Nanobody mutations against the outer membrane lipoprotein omp10

The starting design is a 118-residue nanobody (VHH) with no reliably predicted position on its target, the outer membrane lipoprotein omp10 from Rhizobiaceae. All structures and effects described here are computed, and none has been confirmed by experiment.

Target sequence: MKIKTSILLLATAAALSACQSSPGPRPLPTIASAPTVDGTWSDPNGLISTFSAGKFDTRTTDGSNAILASGTYVTQPNGVVEISLFSNLKKTTSRVNCRLAGTSQLNCTADSGTQFSLARRG

Starting design: QVQLQESGGGLVQPGGSLRLSCAASGFTLSDYYMSWVRQAPGEGREWVSSINSSDGSTYYADSVKGRFTIARDNVKNTLYLLMDSLKSDDTAVYYCARIDDFPSRISWGQGTQVTVSS

Residues are numbered sequentially along each chain, without an antibody numbering scheme. Every mutation is in the binder, and each variant is made from and compared with the working design, the best one so far.

S54N changes a CDR2 serine whose contacts are unknown, since the starting pose is uncertain. Predicted binding is roughly preserved. N54 forms a hydrogen bond to target K91, but this brings no clear benefit and the serine stays.

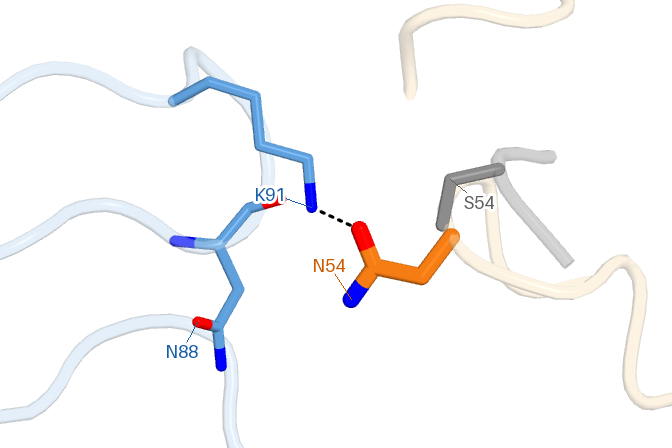
S54N near target N88 and K91, with the old binder laid onto the new pose, the old side chain gray, the new one orange and target residues blue. In every panel, a dashed line is a polar contact in that particular model; the discussion ignores those that don't recur across predictions.

D100S replaces a CDR3 aspartate, also without assignable contacts. Modelled binding is far stronger, and this becomes the working design. The nanobody now has a defined pose, with S100 just grazing target L47, L68 and L89. The gain probably comes from removing a charge that is costly to bury beside three leucines.

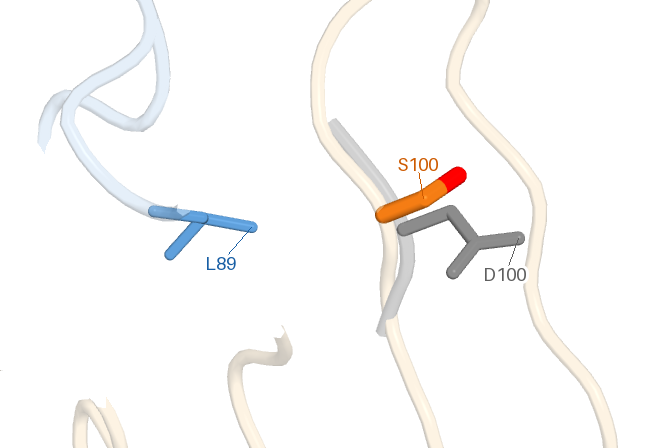
D100S beside target L89.

Y59T replaces a CDR2 tyrosine that rests against target loop residues S64 and A66. The predicted interaction loses strength. T59 makes no lasting contact, and binder framework residue W47 loses its hydrogen bond to target D62. Threonine seems too short to support this loop.

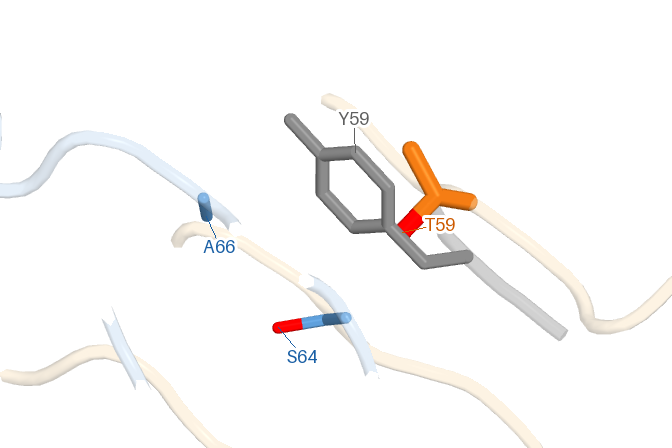
Y59T with target S64 and A66.

S104Y alters a CDR3 serine that hydrogen-bonds to target D43, touches target L47 and bonds through its backbone to target N45. Expected affinity falls sharply. No reliable pose remains, perhaps because the ring cannot fit where the serine sits.

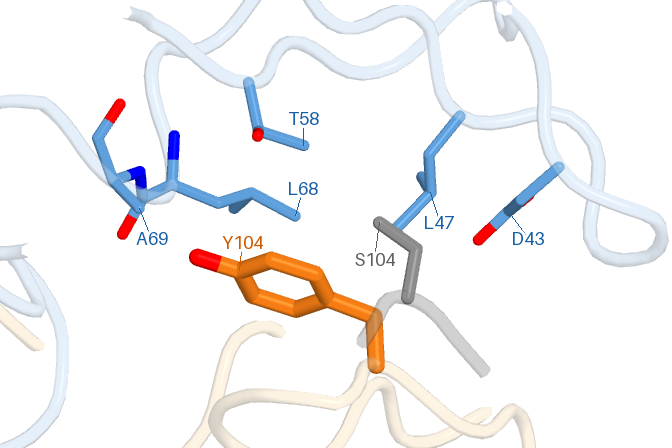
S104Y among target D43, L47, T58, L68 and A69.

S54D changes the CDR2 serine that now lies against target L89 and hydrogen-bonds to its backbone. Computed binding is diminished. D54 makes a salt bridge with target K91, and binder Y33 gains a hydrogen bond to target D62. These apparently fail to repay the lost hold on L89.

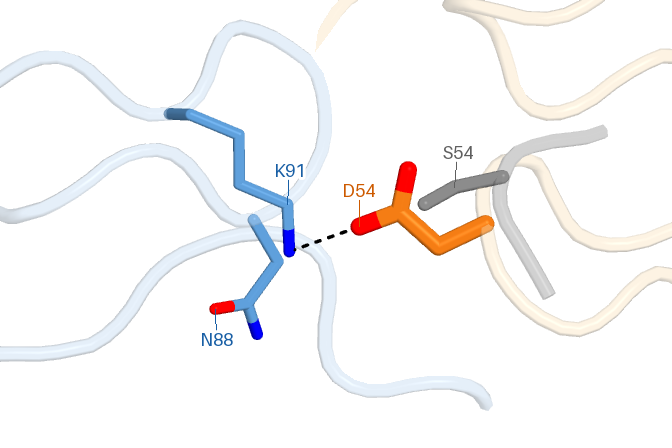
S54D near target N88 and K91, with the old binder laid onto the new pose.

N52R replaces a CDR2 asparagine in faint contact with target N88 and L89. Binding is predicted to be much weaker. The binder loses its defined placement; arginine may be too long here, or poorly suited to a segment carrying target K90 and K91.

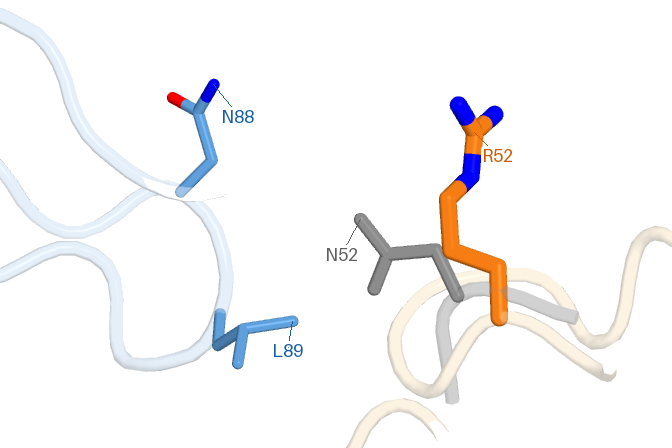
N52R with target N88 and L89.

S54Y+D101Q changes the serine bonded to the backbone of target L89, along with a CDR3 aspartate that contacts target L68 and L89 and hydrogen-bonds to target S87. The modelled interaction loses a great deal of strength, and the pose becomes uncertain. Bulk at 54 or loss of the aspartate's contacts could each be responsible.

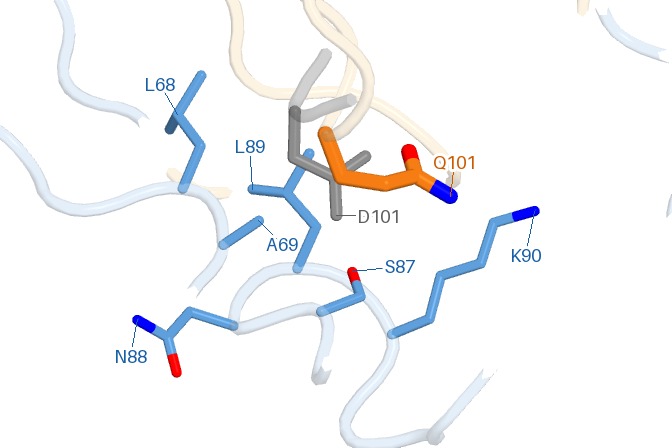
D101Q among target L68, S87, L89 and K90.

N52Y+I106H replaces the asparagine that brushes target N88 and L89 and a CDR3 isoleucine lying against target N45. Predicted affinity drops steeply. With no dependable pose, crowding by the tyrosine cannot be told apart from an effect of the more polar histidine.

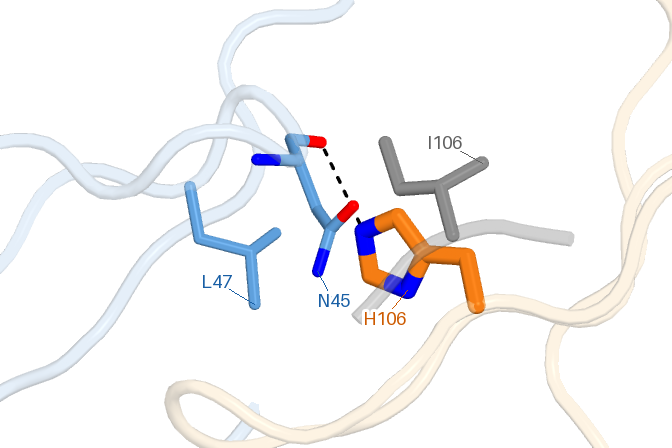
I106H with target N45 and L47.

N52L+I99R changes the same lightly engaged asparagine and a CDR3 isoleucine that leans on target L47. Computed binding is greatly enhanced, and both mutations enter the working design. L52 only skims target I67, L68 and L89, while R99 lies along target L47 and L68 and hydrogen-bonds to the backbone of target N45. Binder Y33 gains packing and a hydrogen bond with target D62, binder S53 takes over from S54 in bonding to the target L89 backbone, and binder S104 loses its bond to target D43. Arginine plausibly suits this spot because its hydrocarbon stem covers leucines while its tip reaches a backbone carbonyl, though neither mutation can be credited alone.

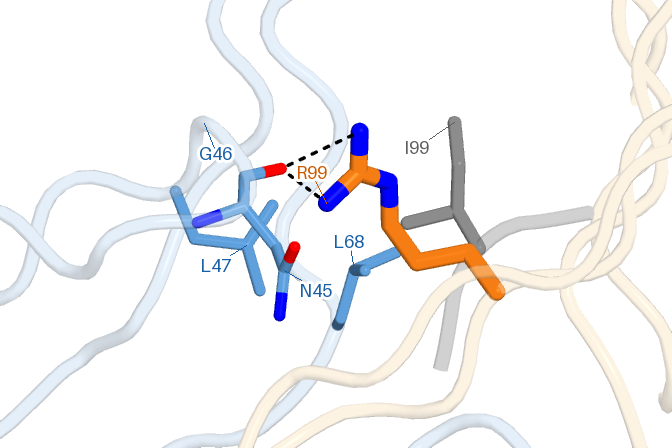
I99R with target N45, G46, L47 and L68.

S100G removes the side chain of the serine that grazes target L47, L68 and L89. Modelled binding is about the same, so S100 stays. Glycine keeps those faint contacts, although binder S53 no longer rests on target L89. The serine hydroxyl appears dispensable, consistent with the earlier gain coming from removal of the aspartate.

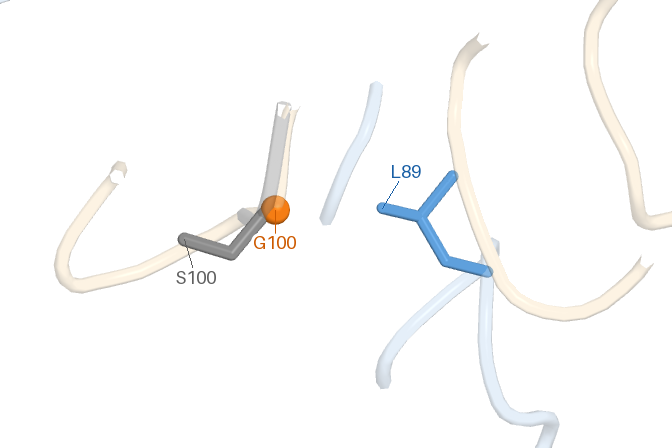
S100G beside target L89.

L52I reshapes the leucine that skims target I67, L68 and L89. The predicted interaction gains strength, and I52 is carried forward. It packs against target L89, the bond to that residue's backbone returns from binder S53 to S54, and binder D55 meets target K91 in a salt bridge. Binder S53 also stops packing on L89, and S54 gives up a bond to the target N88 backbone. Branching nearer the backbone seems to seat CDR2 better.

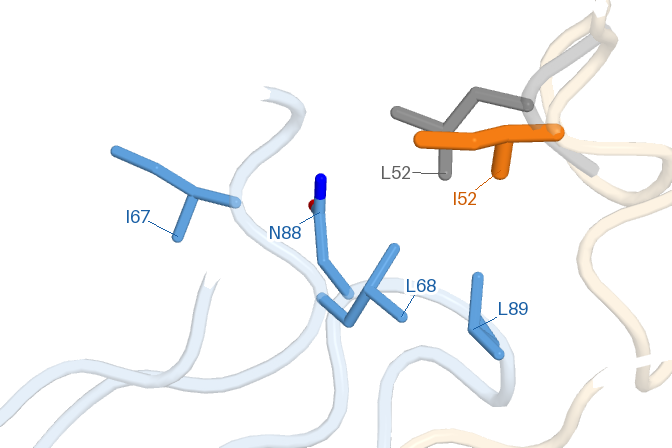
L52I with target I67, L68, N88 and L89.

S104I+I106V changes the serine whose backbone bonds to target N45 and the isoleucine that now only brushes that residue. Expected affinity falls. I104 keeps the backbone bond and contacts target D43, N45 and L47, V106 rests on N45, and binder F102 adds target F56, T58 and L85. However, binder R99 comes off target L47 and L68, and binder P103 off target D43. The added bulk may shift CDR3 away from more valuable contacts.

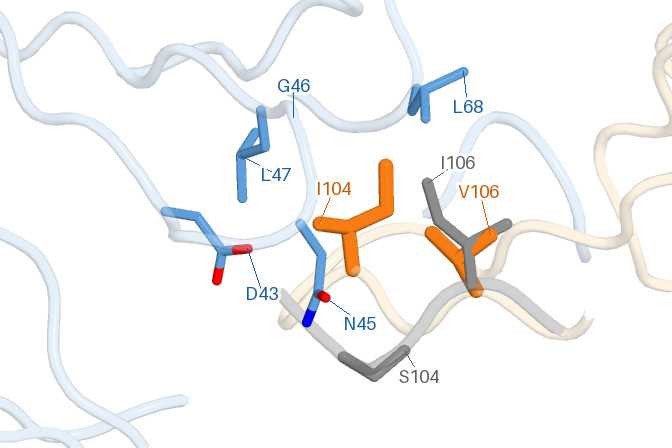
S104I+I106V near target D43, N45 and L47, with the old binder laid onto the new pose.

R99L+S104V replaces two residues that hydrogen-bond with target N45, the arginine also covering target L47 and L68. Predicted binding is diminished. L99 reaches only L47, while V104 keeps the backbone bond and also touches L47. Binder F102 gains target F56, L85 and L118, but binder P103 again leaves target D43. Extra hydrophobic contact apparently does not offset the losses, and either mutation may contribute.

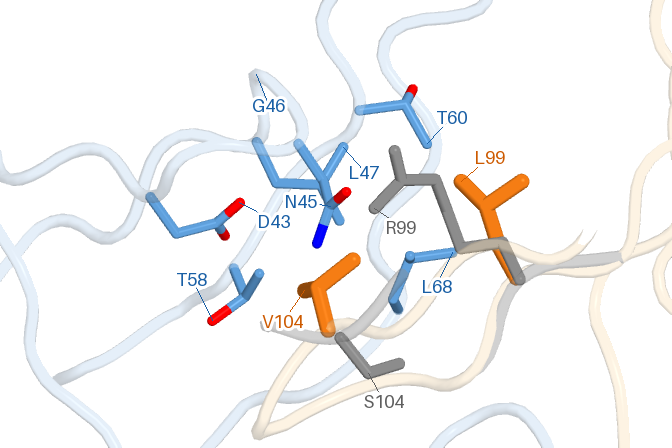
R99L+S104V among target D43, N45, L47 and L68.

Y33F removes the hydroxyl from a CDR1 tyrosine that sits against target T60, A66, L68 and L89 and hydrogen-bonds to target D62 and S64. Computed binding is essentially unchanged, and Y33 stays. F33 keeps the packing without the hydrogen bonds, suggesting that the ring does most of the work.

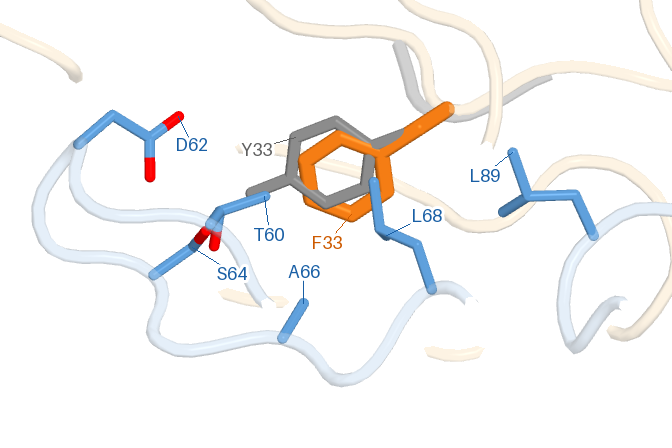
Y33F with target T60, D62, S64, A66, L68 and L89.

Y33H+S50Y changes that same tyrosine and a CDR2 serine in slight contact with target D62. The modelled interaction weakens greatly, leaving no settled pose. Histidine may be too polar for the ring's patch, or tyrosine too large for position 50.

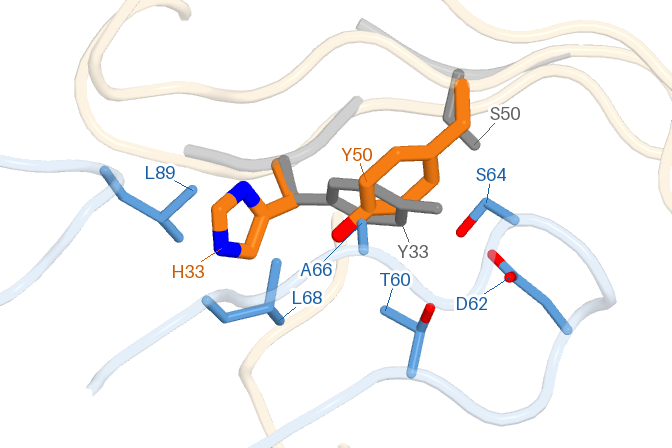
Y33H+S50Y near target T60, D62, A66 and L68, with the variant laid onto the earlier design's pose.

P103Y replaces a CDR3 proline nestled against target D43, F116 and L118. Predicted affinity stays about level, and the proline is kept. Y103 holds those contacts and adds target P44, while binder F102 gains target F51, F56 and L85. Binder R99 loses target L68, and binder D101 loses a salt bridge with target K90, so gains and losses may cancel.

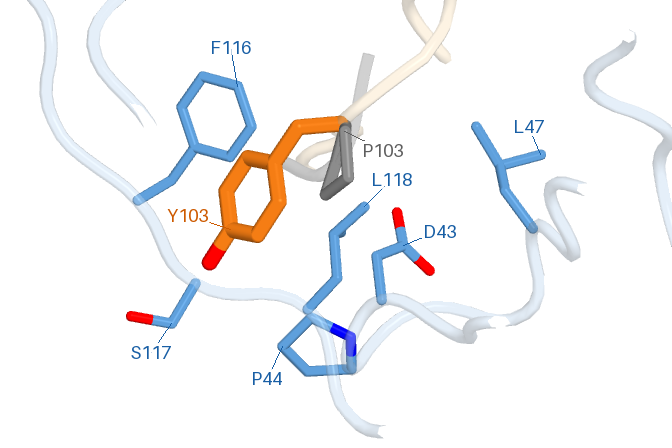
P103Y with target D43, P44, F116 and L118.

S50K changes only the serine at the edge of target D62. Computed binding is severely diminished. Although lysine could in principle pair with that aspartate, no trustworthy pose emerges. Lack of room is a likely reason, and would also fit the variant containing S50Y.

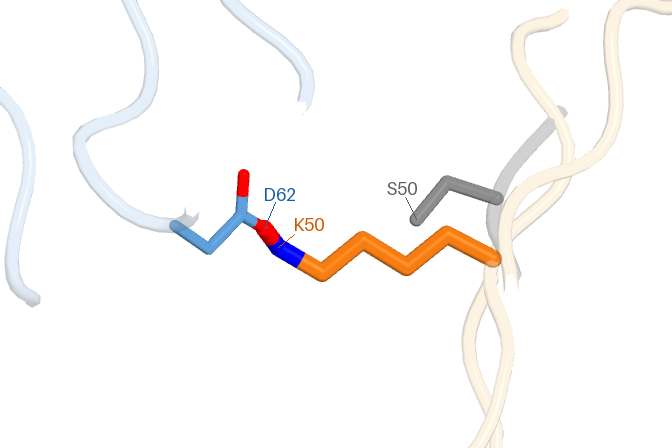
S50K beside target D62.

D31M+Y33T replaces a CDR1 aspartate that touches target K90 and the tyrosine spanning target T60, A66, L68 and L89. Binding is expected to be far weaker, and the binder can no longer be placed with confidence. Loss of the ring is a plausible cause, but removing an acid beside a lysine may also matter.

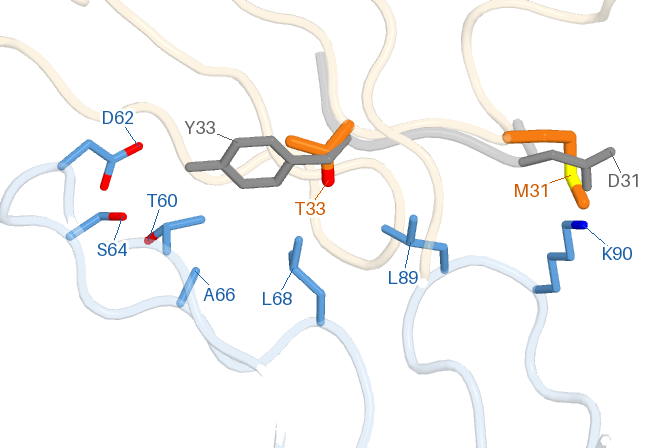
D31M+Y33T among target T60, A66, L68, L89 and K90.

The best design overall is the starting nanobody with N52I+I99R+D100S. It has a confidently modelled interface and is predicted to bind far better than the start.

Final design: QVQLQESGGGLVQPGGSLRLSCAASGFTLSDYYMSWVRQAPGEGREWVSSIISSDGSTYYADSVKGRFTIARDNVKNTLYLLMDSLKSDDTAVYYCARRSDFPSRISWGQGTQVTVSS

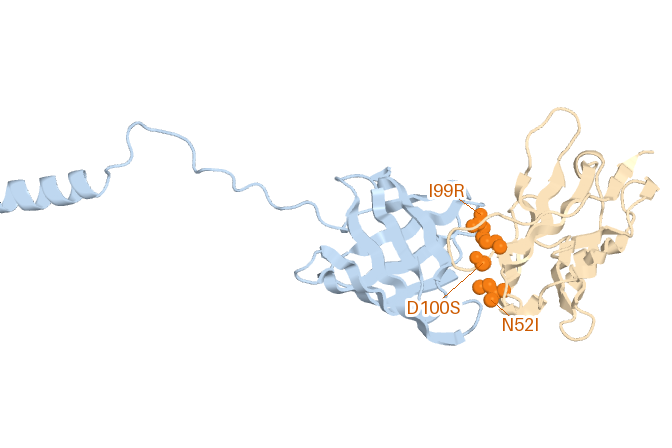
The whole final complex, with the target pale blue, the binder pale orange and the side chains that differ from the start as orange spheres.

The predictions favor a binder that covers target L47, L68 and L89 and makes polar contacts around them. On the binder, that means an aromatic ring at 33, either tyrosine or phenylalanine; isoleucine at 52; a small uncharged residue at 100; and probably arginine at 99, although that position only changes alongside others. Around this core, binder W47 and Y59 hold the target loop from D62 to A66, while binder S54, D55 and D101 engage the target L89 backbone, K91 and K90 respectively. Binder F102 and P103 cover target F116, with tyrosine tolerated at 103.

The predictions also favor keeping serine at binder positions 50 and 104. They argue against aspartate at 54 or 100, long or bulky side chains at 50, arginine and perhaps tyrosine at 52, and shortening Y59 to threonine. Added hydrophobic contact in CDR3 brings no predicted gain when it comes at the cost of the contacts made by R99.